User: The target is a GAF domain-containing protein from Eubacteriales.

Target sequence: MKVPKIFRMQIQNALTEQVVQGQGLKEVVNTLSNVLQLTVLLEDRFFQPLYFAKPLAGSEHDEDFIMPSLSQEFWLNGPGRTYYREMTHKKKSIKLPVLKDVPSQYPRLVAPIVVEEEIFGYLTVGCIRDGLESFEIAAITHATTICSVEFLKQLIALKAENSVKGDLIRDLLSG

Starting minibinder sequence: MSPEEIYRQNVEAVIAAFIVLYGAKNNLFDYEDSEDGDNPVIIKMLEDEKAEAKRRYYEAKALL

The two are predicted to dock like this:
Amino acid sequence: MKVPKIFRMQIQNALTEQVVQGQGLKEVVNTLSNVLQLTVLLEDRFFQPLYFAKPLAGSEHDEDFIMPSLSQEFWLNGPGRTYYREMTHKKKSIKLPVLKDVPSQYPRLVAPIVVEEEIFGYLTVGCIRDGLESFEIAAITHATTICSVEFLKQLIALKAENSVKGDLIRDLLSG
Amino acid sequence: MSPEEIYRQNVEAVIAAFIVLYGAKNNLFDYEDSEDGDNPVIIKMLEDEKAEAKRRYYEAKALL
């Protein structure tokens, strides 16, 4: 489905608004899935699933259309290794094709979520056609940026919490 | 202004600087990935913008 430019801007603004209001990663994943009408998966840095969404409408991608989370072993030591190396070296999205040894019915676009040159997670979109249109890629790029901001917020909060714990340990050791 | 308000303002500044840096990285990558993305004057300009955005990000982060 083609989406007008004004509608794309409104969607990007809604995704940004969710981050400002603290709606979180789950709402980004759900919104992206509904806008694109594609399956969306968010994984942590160890490829463990965090959130999964599929479109609310569309029985045309019936019960056999599943985009399973692939294991860390698949990416590090298995058939995904070459794609993983390219993605992590360039810090850019890669297209994972359908592979013979993996139960996957569609190609995937996998976008790394990068904060300070480190990957904190992966945003994956199922590609049920030959490629994605420019507005779909722009929406995925914007969602990836929003996810990066959410992980940055978590990193800042964790650093503040650890600073408090460190002060407590120093006080105990001084005392 | 309270210490909590100052910290919140500093966090917001870090986030704003991060978004600018992310955009500068994408601008350089998109130019170099384009069909005519080999003009050294343009590459230098985009590299300088990325370097400045990176400097500002870490300066903002140091105030936390």

The structures and binding outcomes here are all computed rather than measured.

Which binds more strongly, the Y58K candidate or the starting binder?

Model: The starting binder, by prediction. Its Tyr58, in the second helix, only grazes the target's Glu116. Lysine might seem to suit that acidic neighbor, but the candidate has no reliable pose.

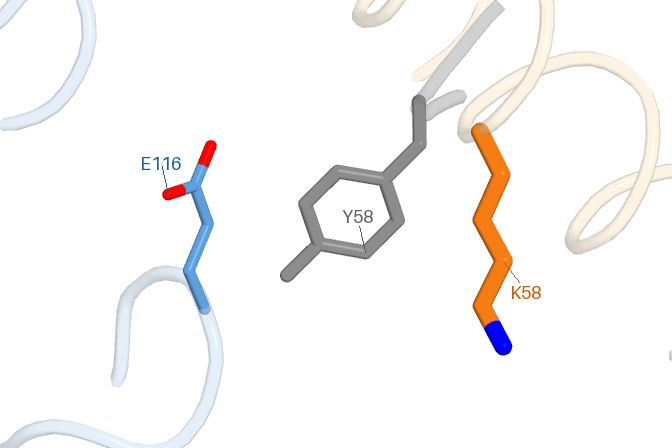
Y58K beside the target's Glu116, with the old side chain gray, the new one orange and target residues blue. These views use one predicted model apiece and draw its polar contacts as dashes; some don't hold up in repeat predictions, and the text doesn't count them.

User: How does L64F change engagement with the target?

Model: It greatly weakens predicted engagement. Leu64, the binder's last residue, rests against the target's Ile156. Phenylalanine is also hydrophobic, but its rigid ring may fit poorly, and the pose becomes uncertain.

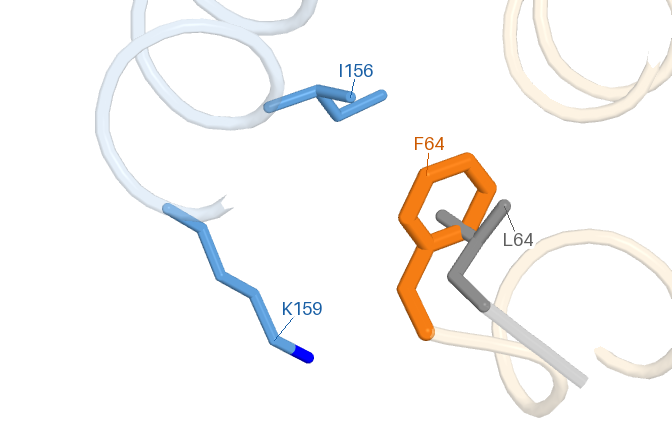
L64F with the target's Ile156 and Lys159.

User: Does N26Y hold the target more firmly than the parent sequence does?

Model: No, far less firmly in the model. Asn26, in the binder's first helix, hydrogen-bonds to the target's Lys92. Tyrosine gives no dependable pose, perhaps because it is too large.

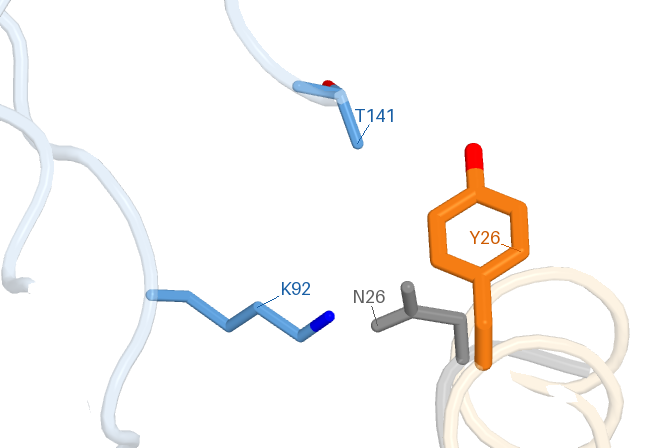
N26Y laid onto the parent's pose, with the target's Lys92 and Thr141.

User: Is the Y7L candidate worse at binding?

Model: No, they are predicted to be comparable, so the parent stays. Tyr7, early in the binder's first helix, brushes the target's Ile156 and Ala160. Leucine instead meets the target's Lys165, Leu168 and Ile169. Possibly offsetting this, binder Val11 leaves target Ile156, and binder Lys61 nears the like-charged target Lys159.

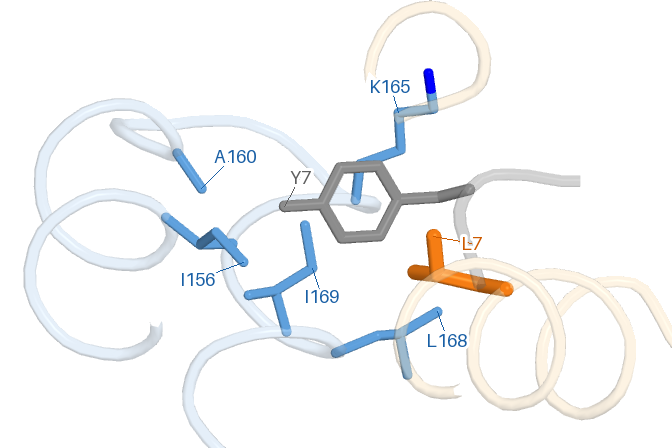
Y7L with the target's Ile156, Ala160, Lys165, Leu168 and Ile169.

User: State how Y22F alters the interaction.

Model: The predicted interaction is diminished. Tyr22, in the binder's first helix, lies against the target's Thr145. Removing just its hydroxyl leaves the pose uncertain, suggesting that this polar group matters.

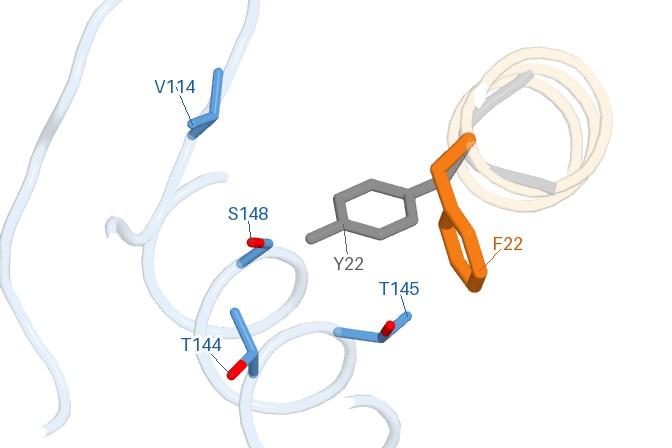
Y22F laid onto the parent's pose, with the target's Val114, Thr144, Thr145 and Ser148.

User: Rank Y58Q against the parent sequence.

Model: The parent is expected to bind more strongly. Neutral glutamine, like lysine, gives no trustworthy pose. The binder tyrosine's faint contact with the target's Glu116 does little to explain this.

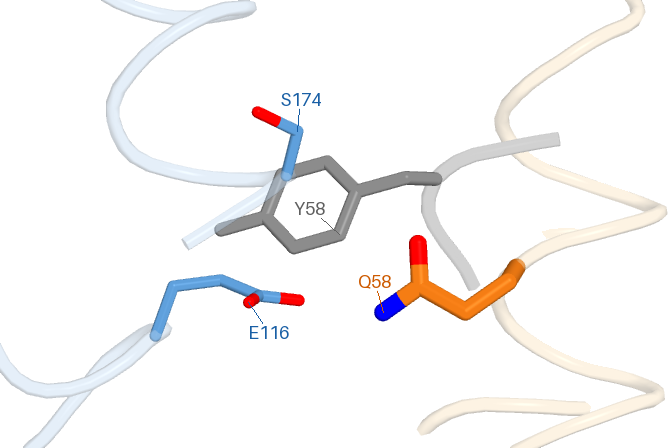
Y58Q with the target's Glu116 and Ser174.

User: What does V11W do to engagement?

Model: It weakens it sharply in the prediction. Val11, in the binder's first helix, makes a hydrophobic contact with the target's Ile156. The much larger tryptophan may crowd the site, and the model cannot place the binder reliably.

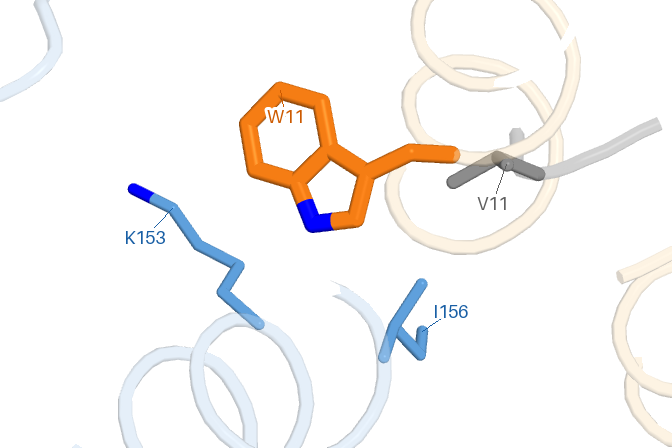
V11W with the target's Lys153 and Ile156.

User: Does V11A leave the target more firmly bound?

Model: No, the modelled hold is weaker, with no clear pose. Alanine may be too short to replace the binder valine's contact with the target's Ile156.

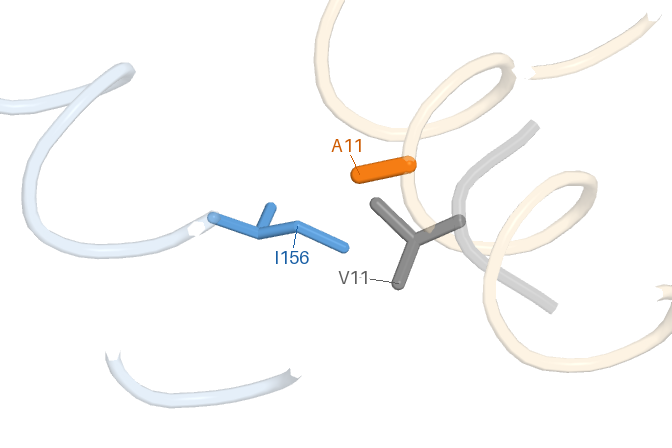
V11A beside the target's Ile156.

User: Does L64Y bind worse than the parent sequence?

Model: Yes, it is predicted to be far worse. As with phenylalanine, replacing the binder leucine that meets the target's Ile156 leaves the pose unresolved. An added hydroxyl brings no rescue.

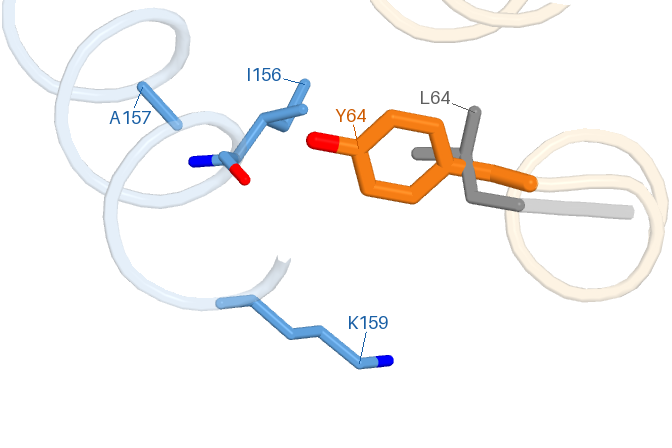
L64Y laid onto the parent's pose, with the target's Ile156, Ala157 and Lys159.

User: How does L64W alter the interaction?

Model: The computed interaction is greatly diminished, again without a dependable pose. Phenylalanine, tyrosine and tryptophan fare alike, suggesting that the spot beside the target's Ile156 suits leucine's smaller, branched shape.

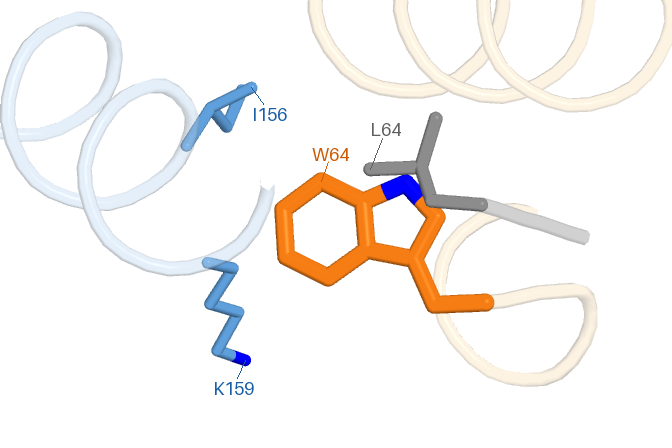
L64W with the target's Ile156 and Lys159.

User: Which binds more strongly, Y58D or the parent sequence?

Model: The parent, in the model, and the candidate's pose is uncertain. Aspartate could repel the target's Glu116, but positive and neutral replacements also lose. The common cause may be removing the binder's ring, which could support its own fold.

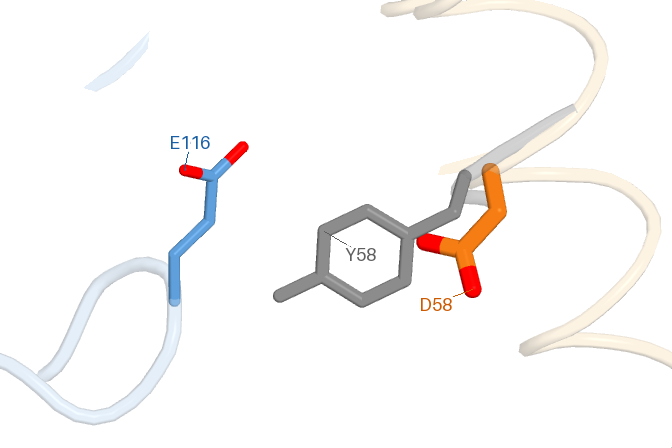
Y58D beside the target's Glu116.

User: How does V11E affect engagement?

Model: Predicted engagement weakens, and no convincing pose emerges. Glutamate puts a charge where the binder's valine meets the target's hydrophobic Ile156. Together with alanine and tryptophan, this suggests a preference for a medium-sized nonpolar side chain.

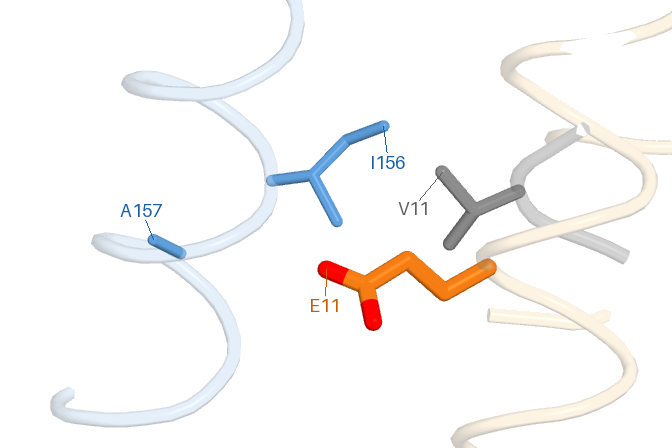
V11E with the target's Ile156 and Ala157.

User: Is the target held more firmly with K61G?

Model: No, less firmly by prediction, and the pose is unclear. Lys61, in the binder's second helix, lies against the target's Glu116 and forms a salt bridge with it. Glycine can do neither and may also loosen the helix.

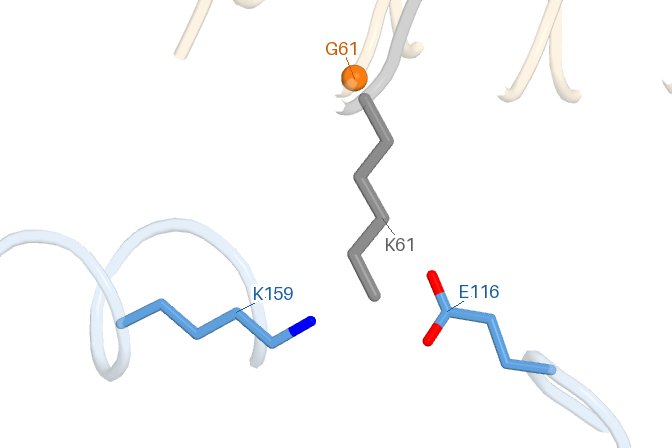
K61G with the target's Glu116 and Lys159.

User: Is Y7I a worse binder than the parent sequence?

Model: No, it is predicted to be far better and becomes the parent. Where the binder's tyrosine only skims the target, isoleucine nestles against target Lys165, Leu168 and Ile169, a largely hydrophobic patch. The backbones of binder Leu63 and Leu64 gain hydrogen bonds to target Lys165, although binder Val11 and Lys61 stop packing against target Ile156 and Glu116, respectively.

Leucine reaches the same patch without a gain, so hydrophobicity alone is not the explanation. Isoleucine's branching may seat the binder better.

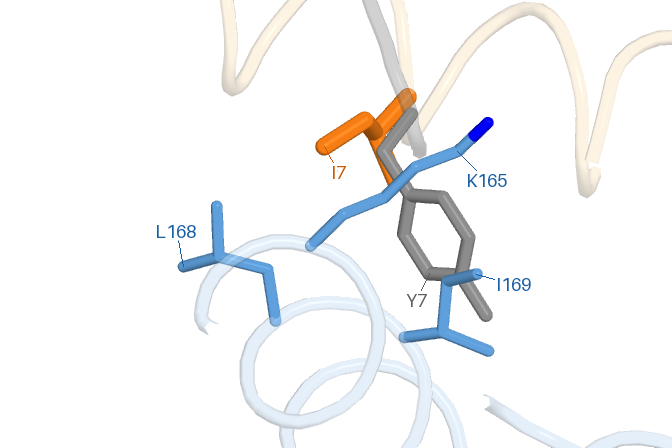
Y7I with the target's Lys165, Leu168 and Ile169, the old binder laid onto the new pose.

User: State the effect of F18H on the interaction.

Model: The modelled interaction is enhanced, and this swap joins Y7I in the parent. Phe18, midway along the binder's first helix, sits against the target's Val115, Ser148, Val149 and Leu152. Histidine keeps the hydrophobic contacts and hydrogen-bonds to that serine, which plausibly explains the gain.

Elsewhere, binder Lys61 packs against target Glu116 again but approaches the positive target Lys159, and binder Leu63 loses its backbone hydrogen bond.

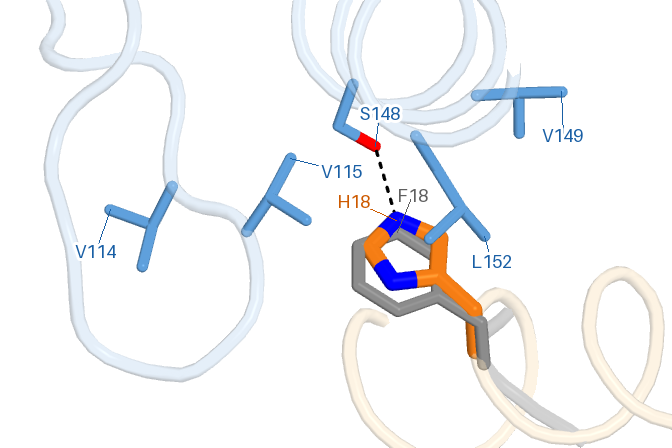
F18H with the target's Val114, Val115, Ser148, Val149 and Leu152.

User: Rank N26R against the parent sequence.

Model: The parent is predicted to bind much more strongly. Its Asn26 now lightly touches the target's Thr141 and Thr145. Arginine finds no lasting contact, and the binder shifts, separating its Val11 from target Ile169 and its Phe29 from target Lys92. As with tyrosine, size may be the problem.

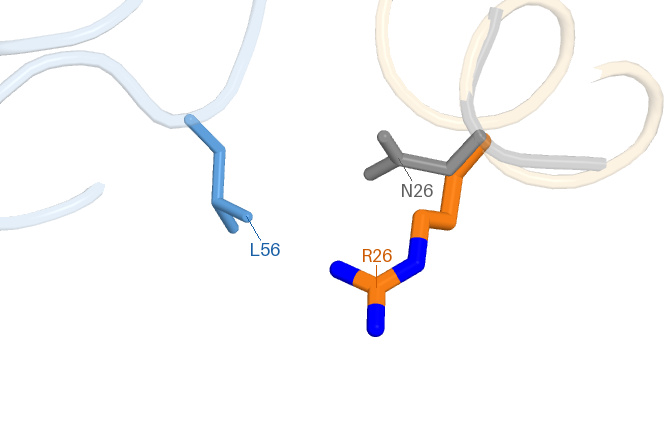
N26R with the target's Leu56, the old binder laid onto the new pose.

User: How does K25R change engagement?

Model: It strengthens predicted engagement and is carried forward. Lys25, in the binder's first helix, forms a salt bridge with the target's Glu117. Arginine instead hydrogen-bonds to the backbone of target Lys91.

Binder Phe29 also gains contact with that lysine, binder Asp33 forms a salt bridge with target Lys92, and binder Tyr58 hydrogen-bonds to target Glu117. Arginine's longer reach may allow this wider network.

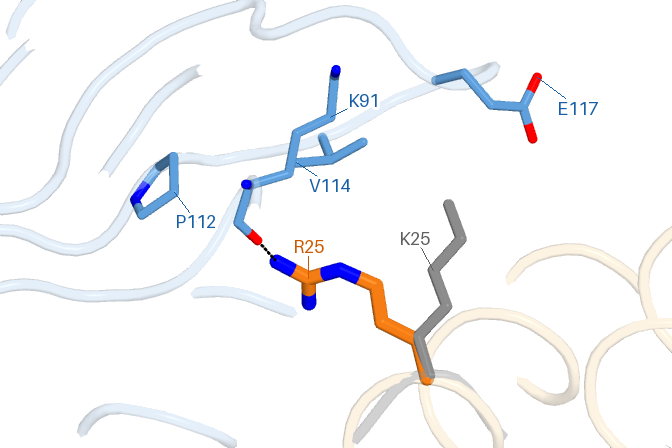
K25R with the target's Lys91, Pro112, Val114 and Glu117.

User: Does F29L hold the target more firmly?

Model: No, about as firmly in the model, so the parent stays. Phe29, further along the binder's first helix, rests on the target's Lys91 and Lys92. Leucine keeps only the latter contact, and binder Tyr58 loses its hydrogen bond to target Glu117. Neither lost contact appears essential.

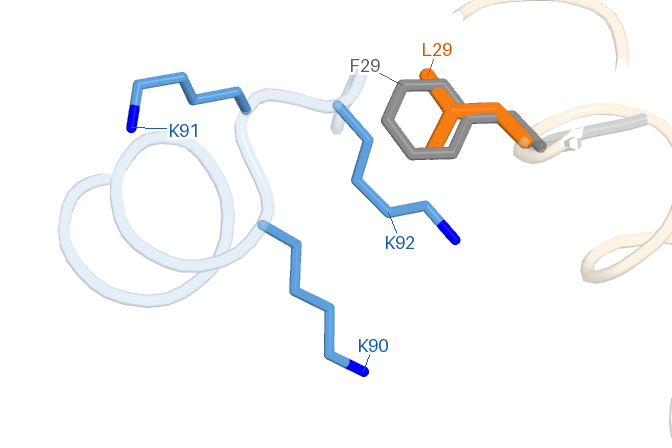
F29L with the target's Lys90, Lys91 and Lys92.

User: Which design is best overall, and what does this target want from a binder?

Model: The best combines Y7I, F18H and K25R. It has a confidently modelled interface and is predicted to bind far better than the starting design.

Final sequence: MSPEEIIRQNVEAVIAAHIVLYGARNNLFDYEDSEDGDNPVIIKMLEDEKAEAKRRYYEAKALL

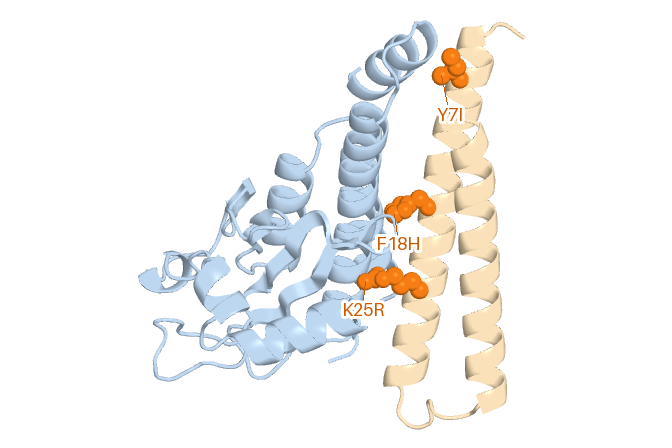
The final complex, with the target pale blue, the binder pale orange and side chains that differ from the start as orange spheres.

The predictions favor branched hydrophobic residues against the target's helical surface: binder Ile7 at target Lys165, Leu168 and Ile169, binder Val11 at target Ile169 and Leu172, and binder Leu64 at target Ile156. In the middle, they favor rings that both pack and hydrogen-bond, with binder His18 bonding to target Ser148 and binder Tyr22 to the backbone of target Val114.

The target's charged loops call for polar partners. Binder Arg25 and Asp33 engage target Lys91 and Lys92, binder Tyr57 and Lys61 meet target Glu116, and binder Lys54 and Tyr58 meet target Glu117. Of these, only positions 25, 58 and 61 are tested by swaps.

On the binder, position 29 tolerates phenylalanine or leucine. The predictions argue against aromatics at 64, bulky residues at 26, tryptophan, alanine or glutamate at 11, and giving up the hydroxyl of Tyr22, the ring of Tyr58 or the side chain of Lys61.